Mutating a minibinder against a Chloroflexota ABM domain-containing protein

Target sequence: MRNYINLQIISWSLIIIKVRVNVLIVQRTYTPKPGKGGLTTLLKMVNESTIAIGLPEVKVYRKFLGPHGTVITIQEWNSIEDYNNSRDTVRQTKEITSIFEKIYPLLDNTHVTEILESA

Starting binder sequence: QTFEAGMGQDLSAAKLYMLLQEAAEELKAAGKPPSDAEIRASVKKVRQKHKEYLKAKGLAPSQETEEELVAGLRGMLEQ

Structure prediction before any mutation:
Amino acid sequence: MRNYINLQIISWSLIIIKVRVNVLIVQRTYTPKPGKGGLTTLLKMVNESTIAIGLPEVKVYRKFLGPHGTVITIQEWNSIEDYNNSRDTVRQTKEITSIFEKIYPLLDNTHVTEILESA
Amino acid sequence: QTFEAGMGQDLSAAKLYMLLQEAAEELKAAGKPPSDAEIRASVKKVRQKHKEYLKAKGLAPSQETEEELVAGLRGMLEQ
């Protein structure tokens, strides 16, 4: 990163970063109780509040051919440290926590969190 | 609270990943490929540290098997 800044005329928009990218995918799987709706809408609201506090967007997907009603969210993080440090911020953000208070009664259990790394 | 249980899942996963990362770096620092026995010993230490973290945080025990953690550690060692 620092090696891309030199004594010549520099355009910050063209900084080329030599970084070993360990992008992490935090995948969350939400399984609603039978007959319970509204999960997708609530999780999109989580995304809006998440980006409002400067955290990575939460992409919301419904499984097409998987267990019915299951919703998957995908969030990309630059490092596990960034993800881990964000947990207190999320816990302290009432707009987010209040939405989850509406989400969890729709579920049989908590969501399942999986961390995916590049191979 | 239900939210705390879900946050617990996130914290548990993050800590486990970080502990495995740390174990991988320690094994790499030895300067030679670790044996299967060394990998499994490191996994047992990771499991114990993770269990202690979860207890200290009042979080539910995690359910990853030893073999899943061995596979994860081997994957990190290949990076």

The binder lays helix 1 across helices and strands of the ABM domain-containing protein. At one end, binder Phe3 rests against target Thr97, Phe100 and Tyr104. Binder Glu4 forms a salt bridge with target Arg91, and binder Asp10 pairs with target Arg28 and Arg87. Farther along, binder Tyr17 lies against target Leu24, Ile80 and Ile115 and hydrogen-bonds to target Glu117, which the binder's terminal Gln79 also reaches. All structures and binding outcomes here are computed, not measured. Mutations are always in the binder, and the parent is the best design so far.

The predicted interaction between the target and the Phe3→His variant suffers. The model cannot place this variant reliably, so its new contacts are unknown. Histidine is smaller and more polar than phenylalanine, and probably a poorer partner for the rings of target Phe100 and Tyr104. Phe3 stays.

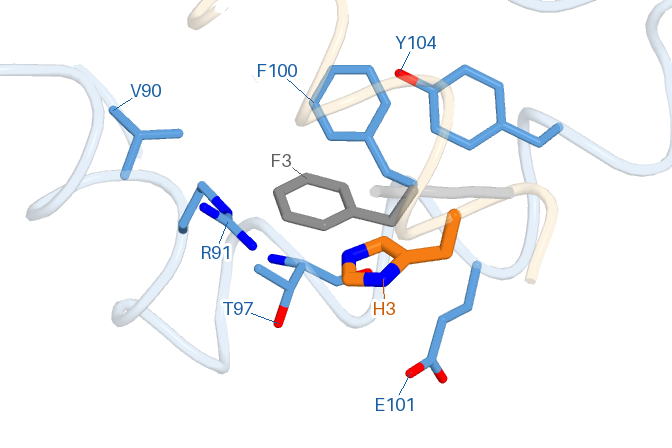
Phe3→His near target Thr97, Phe100 and Tyr104, with the old side chain in gray, the new one in orange and target residues in blue. Here and below, any dashes link polar atoms that lie close in one sampled model; the text follows the consensus of the predictions, so the two can differ.

With Met76→Tyr in helix 3, the binder is predicted to underperform the parent. The methionine only grazes target Glu117, and the tyrosine variant has no dependable binding geometry. A rigid ring may be harder to accommodate here than a flexible chain.

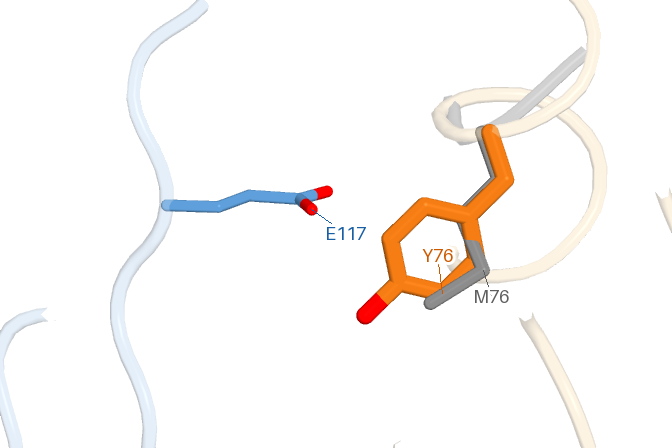
Met76→Tyr beside target Glu117, with the variant laid onto the parent's pose.

Modeled together, Tyr17→Phe and Ala41→Glu appear to impair binding. Phenylalanine lacks the hydroxyl that bonds to target Glu117, while binder Ala41, in helix 2, has no steady target contact to lose. The missing hydroxyl is the likelier cause, but the variant's placement is uncertain and neither mutation is tested alone.

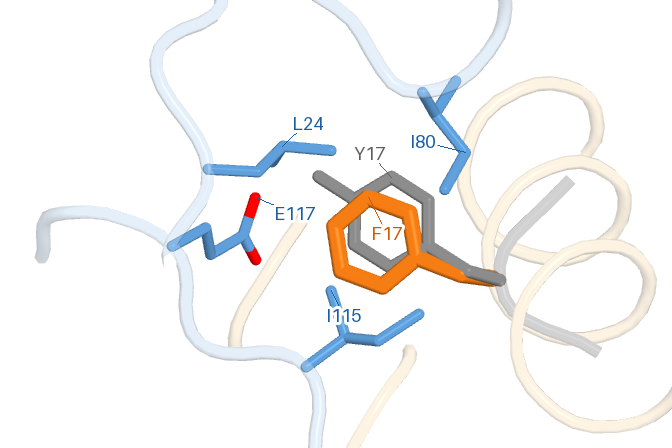
Tyr17→Phe among target Leu24, Ile80, Ile115 and Glu117.

Gln9→His is evaluated for its effect on binding, and the prediction is unfavorable. From helix 1, the glutamine lies along target Val112 and Thr113 and hydrogen-bonds to the latter's backbone. A shorter, stiffer histidine may miss that bond, though no trustworthy complex emerges to show it.

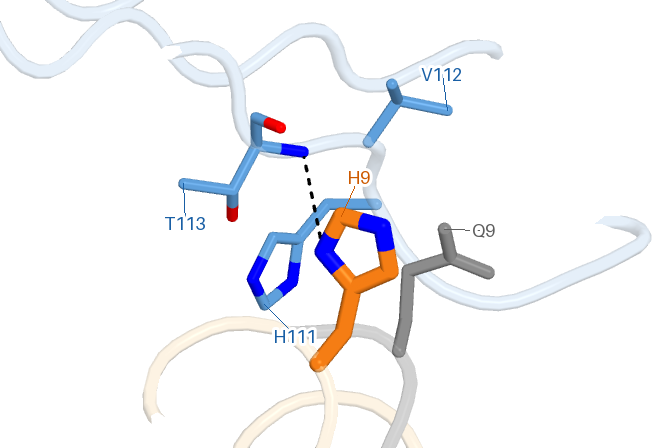
Gln9→His beside target His111, Val112 and Thr113.

In the variant combining Ala14→Thr and Tyr17→Asn, the computed interaction with the target suffers. Binder Ala14 sits against target Tyr83 and Asn84, where a branched threonine could be crowded. Asparagine at binder position 17 is probably too short and polar to cover target Leu24, Ile80 and Ile115. The bound arrangement is unresolved, and either mutation could be responsible.

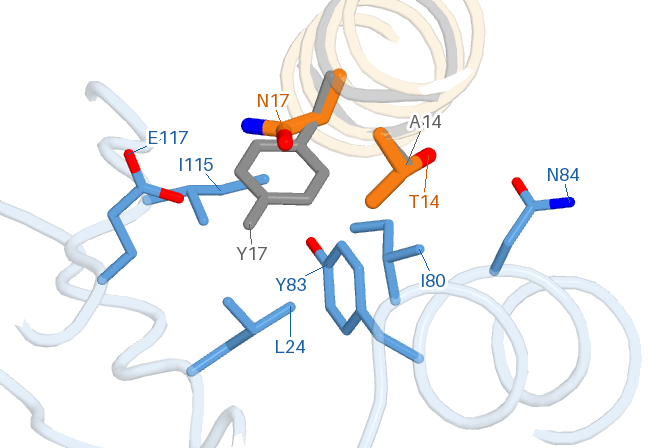
Tyr17→Asn and Ala14→Thr laid onto the parent's pose, near target Leu24, Ile80, Tyr83, Asn84 and Ile115.

With Gln21→Arg in helix 1, the binder outperforms the parent in the prediction. The glutamine merely brushes target Ile80 and Glu81, whereas arginine forms a salt bridge with that glutamate. Its extra reach and positive charge plausibly turn a marginal contact into a useful one. This variant becomes the parent.

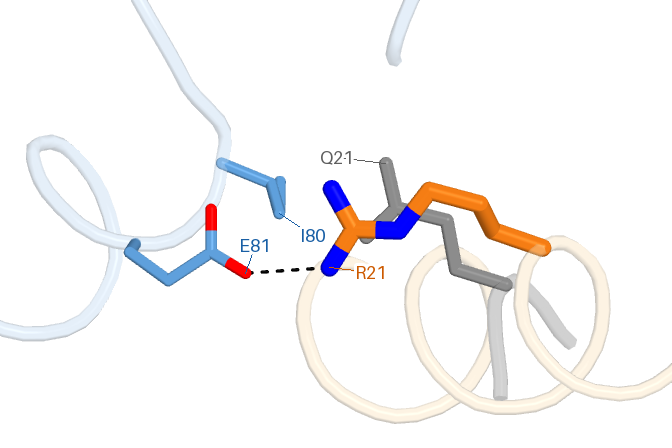
Gln21→Arg beside target Ile80 and Glu81.

The next variant models Met18→Val, Arg21→Ile and Gln79→Asn, which appear to impair binding severely. Isoleucine cannot keep the salt bridge to target Glu81. Valine has less reach than methionine toward target Ile80 and Asn84, and asparagine may fall short of the glutamine's hydrogen bonds to target Glu117 and the Ser118 backbone. No reliable structure results, and the effects cannot be separated.

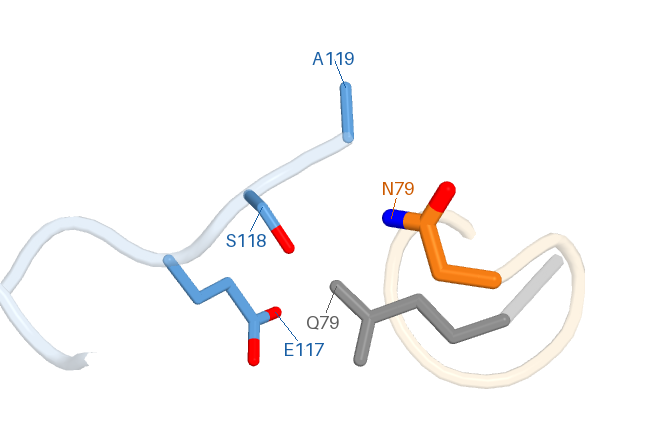
Gln79→Asn laid onto the parent's pose, near target Glu117, Ser118 and Ala119.

Gln9→Phe, Ala13→Gly and Gln79→Tyr are evaluated together, and the binding prediction is strongly unfavorable. In the parent, binder Gln9 touches target Val112, binder Ala13 meets target Ile115, and binder Gln79 bonds to target Glu117 and Ser118. The variant cannot be positioned with confidence. Bulky rings may fit poorly where the glutamines sit, and glycine both removes a contacting methyl group and tends to loosen helices.

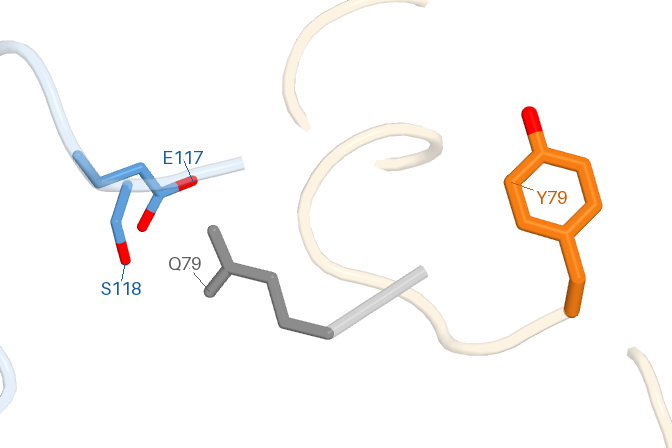
Gln79→Tyr laid onto the parent's pose, beside target Glu117 and Ser118.

The predicted interaction between the target and the variant carrying Met7→Ile and Met76→Gln benefits greatly. Binder Gln76 hydrogen-bonds to target Glu117, which methionine only skims. In helix 1, Ile7 trades the methionine's packing against target Arg87 for light contact with target Arg87, Val90 and Arg91. Elsewhere, binder Phe3 gains target Val90, while hydrogen bonds disappear from binder Asp10 to target His111 and Thr113, and from binder Gln79 to target Glu117. An amide donor facing a carboxylate is a plausible source of the gain, but the credit belongs to the pair. Both mutations join the parent.

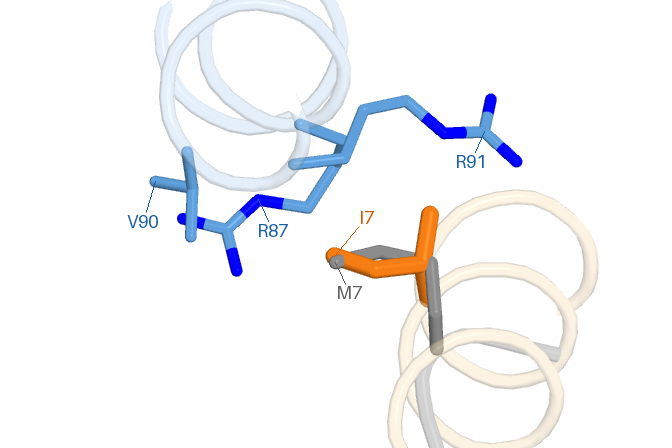
Met7→Ile beside target Arg87, Val90 and Arg91.

With Ile7→Tyr, Leu11→Tyr and Gln76→Asn in place, the binder is predicted to fall far below the parent. Both tyrosines lie against target Arg87 and Arg91, with binder Tyr7 bonding to their backbone and binder Tyr11 to target Asp88. However, the binder shifts, its Phe3 leaves target Val90 and Arg91, and its shorter Asn76 loses target Glu117. The rings may win their contacts by displacing a better overall fit, although the asparagine could also account for the decline.

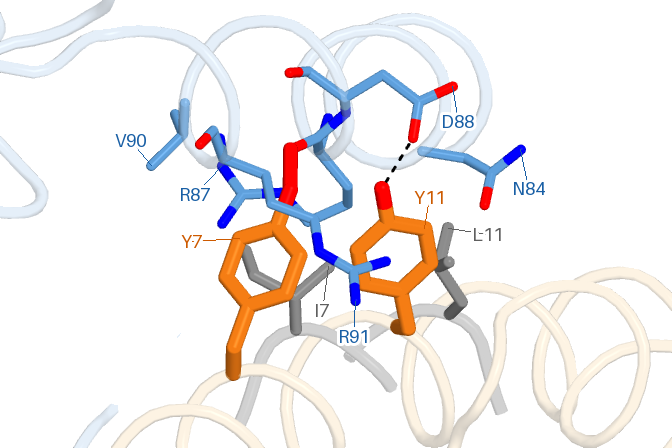
Ile7→Tyr and Leu11→Tyr near target Arg87, Asp88, Val90 and Arg91.

Modeled alone, Gln76→Glu appears to impair binding sharply. The side chain keeps its size but exchanges a hydrogen-bond donor for a negative charge next to target Glu117. Repulsion is a reasonable inference, though the model settles on no convincing complex.

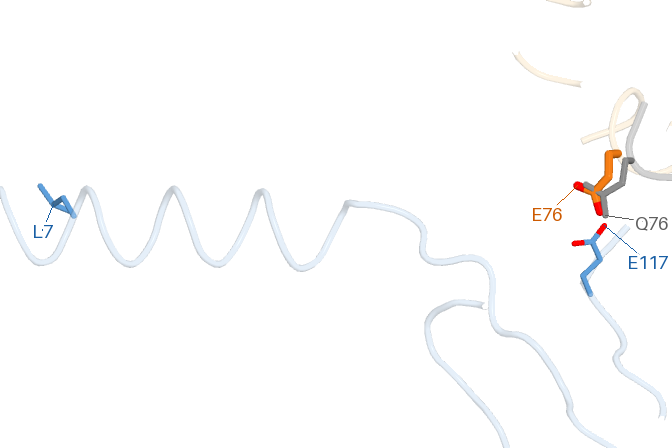
Gln76→Glu with target Leu7 and Glu117.

Gln79→His is evaluated for its effect on binding, and the computed call is unfavorable. The terminal glutamine hydrogen-bonds to the backbone of target Ser118, while histidine holds no lasting contact. The flexible amide seems better able to reach that backbone.

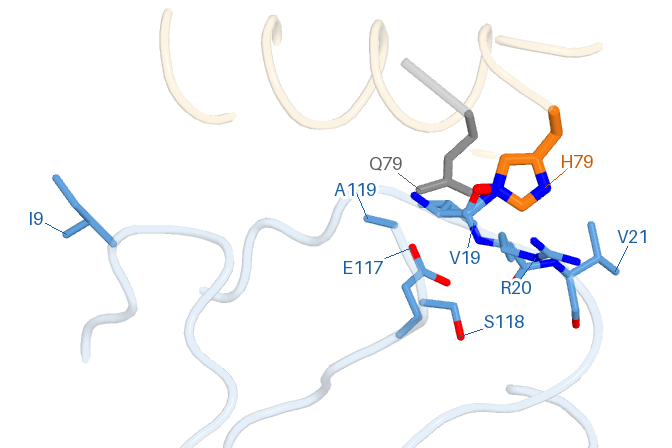
Gln79→His near target Glu117, Ser118 and Ala119.

The modeled interaction between the target and the Thr2→Met variant suffers badly. In the binder's opening loop, threonine just reaches target Tyr104, whereas methionine spreads over target Tyr104, Asn109 and Thr110. Binder Gln9 and Asp10 also gain hydrogen bonds to target Thr113. These added contacts do not explain the loss.

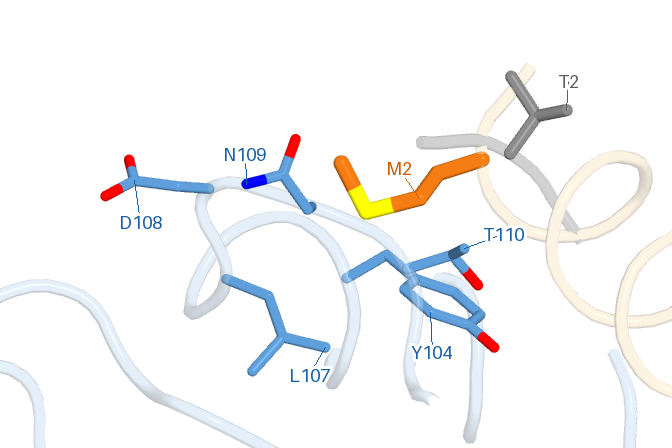
Thr2→Met near target Tyr104, Asn109 and Thr110.

With Phe3→Leu in place, the binder is expected to underperform the parent. Leucine retains target Thr97, Phe100 and Tyr104 but gives up target Val90 and Arg91. Binder Asp10 regains its bonds to target His111 and Thr113, evidently without compensating. Together with the histidine result, this suggests that the site prefers a side chain both large and nonpolar.

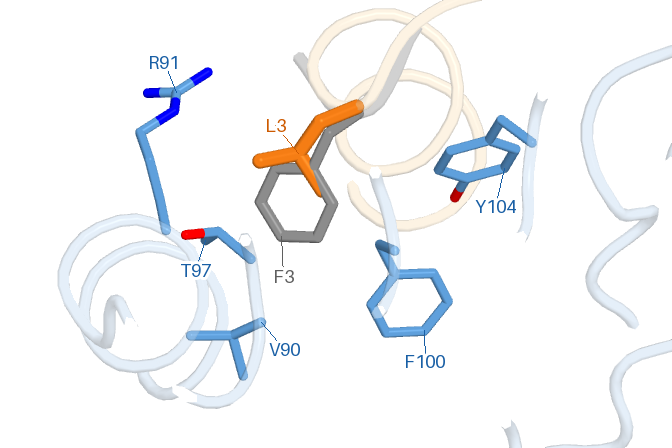
Phe3→Leu among target Val90, Arg91, Thr97, Phe100 and Tyr104.

Modeled as a set, Gln9→Glu, Lys57→Glu and Glu64→Asn appear to enhance binding. Binder Gln9 has no persistent contact in this parent, but Glu9 lies along target His111, Val112 and Thr113 and bonds to the Thr113 backbone. Binder Asp10 recovers its bonds to target His111 and Thr113, and binder Ala13 meets target Thr113, though binder Phe3 loses target Tyr104. Binder positions 57, in helix 2, and 64, in a loop, make no steady target contact before or after. Glu9 is thus the likeliest contributor, but it is not isolated. All three mutations carry forward.

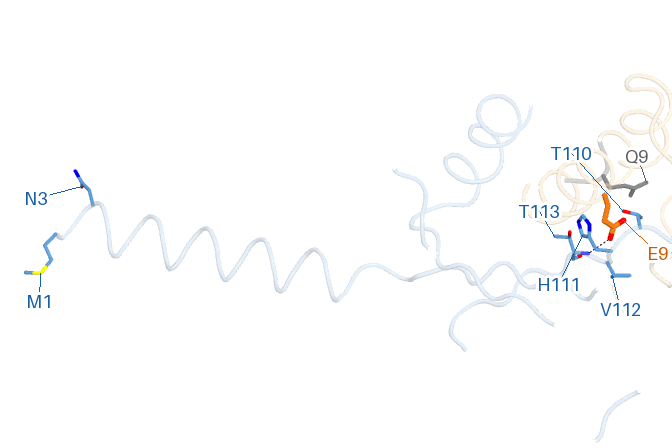
Gln9→Glu beside target His111, Val112 and Thr113.

Gln1→Leu and Tyr17→Met are evaluated together, and the predicted effect on binding is strongly unfavorable. At the binder's N-terminus, leucine keeps target Tyr104, Leu107 and Asn109 and adds Thr110, but loses the hydrogen bond to the target Asp108 backbone. Binder Met17 still covers target Leu24, Ile80 and Ile115, without bonding to Glu117. Either lost polar contact could matter, and the parent is kept.

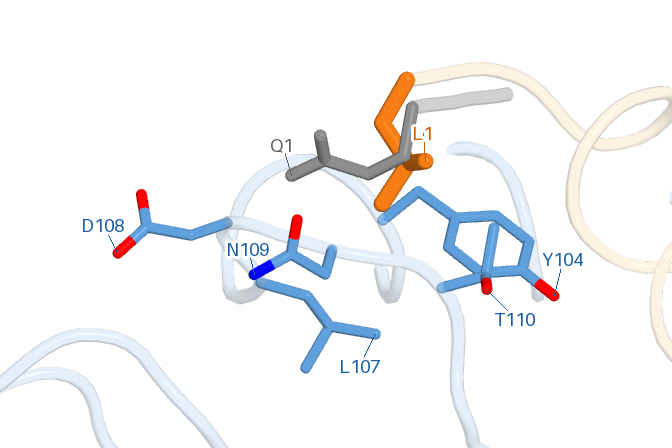
Gln1→Leu near target Tyr104, Leu107, Asp108, Asn109 and Thr110.

The best design carries Met7→Ile, Gln9→Glu, Gln21→Arg, Lys57→Glu, Glu64→Asn and Met76→Gln. It is predicted to be far better than the start, and its interface is modeled with confidence.

Final binder sequence: QTFEAGIGEDLSAAKLYMLLREAAEELKAAGKPPSDAEIRASVKKVRQKHKEYLKAEGLAPSQNTEEELVAGLRGQLEQ

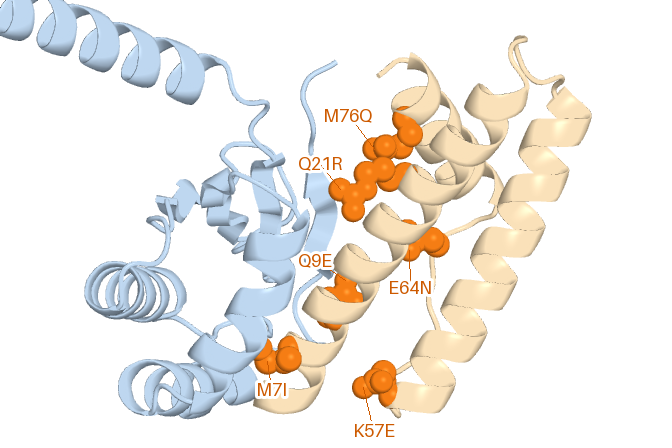
The final complex, with the target in pale blue, the binder in pale orange and side chains that differ from the start as orange spheres.

Against this target, the predictions favor a binder helix anchored by aromatic side chains: Phe3 against target Val90 and Phe100, and Tyr17 over target Leu24, Ile80 and Ile115 with its hydroxyl toward Glu117. They favor complementary charge, with binder Arg21 facing target Glu81. Binder Glu4 and Asp10 pair with the target's arginines, though neither is varied. Binder Gln76 and Gln79 offer long, neutral amides to target Glu117 and the Ser118 backbone. Binder Ile7, Glu9, Leu11, Met18 and the small Ala13 and Ala14 complete the contact face, with support only from combined mutations.

The predictions disfavor shrinking binder Phe3, placing an acid or tyrosine at position 76, and putting histidine at 9 or 79. Methionine at position 2 also fares poorly, as do the combinations that replace Tyr17 or put tyrosines at 7 and 11. Added contacts alone do not ensure better predicted binding.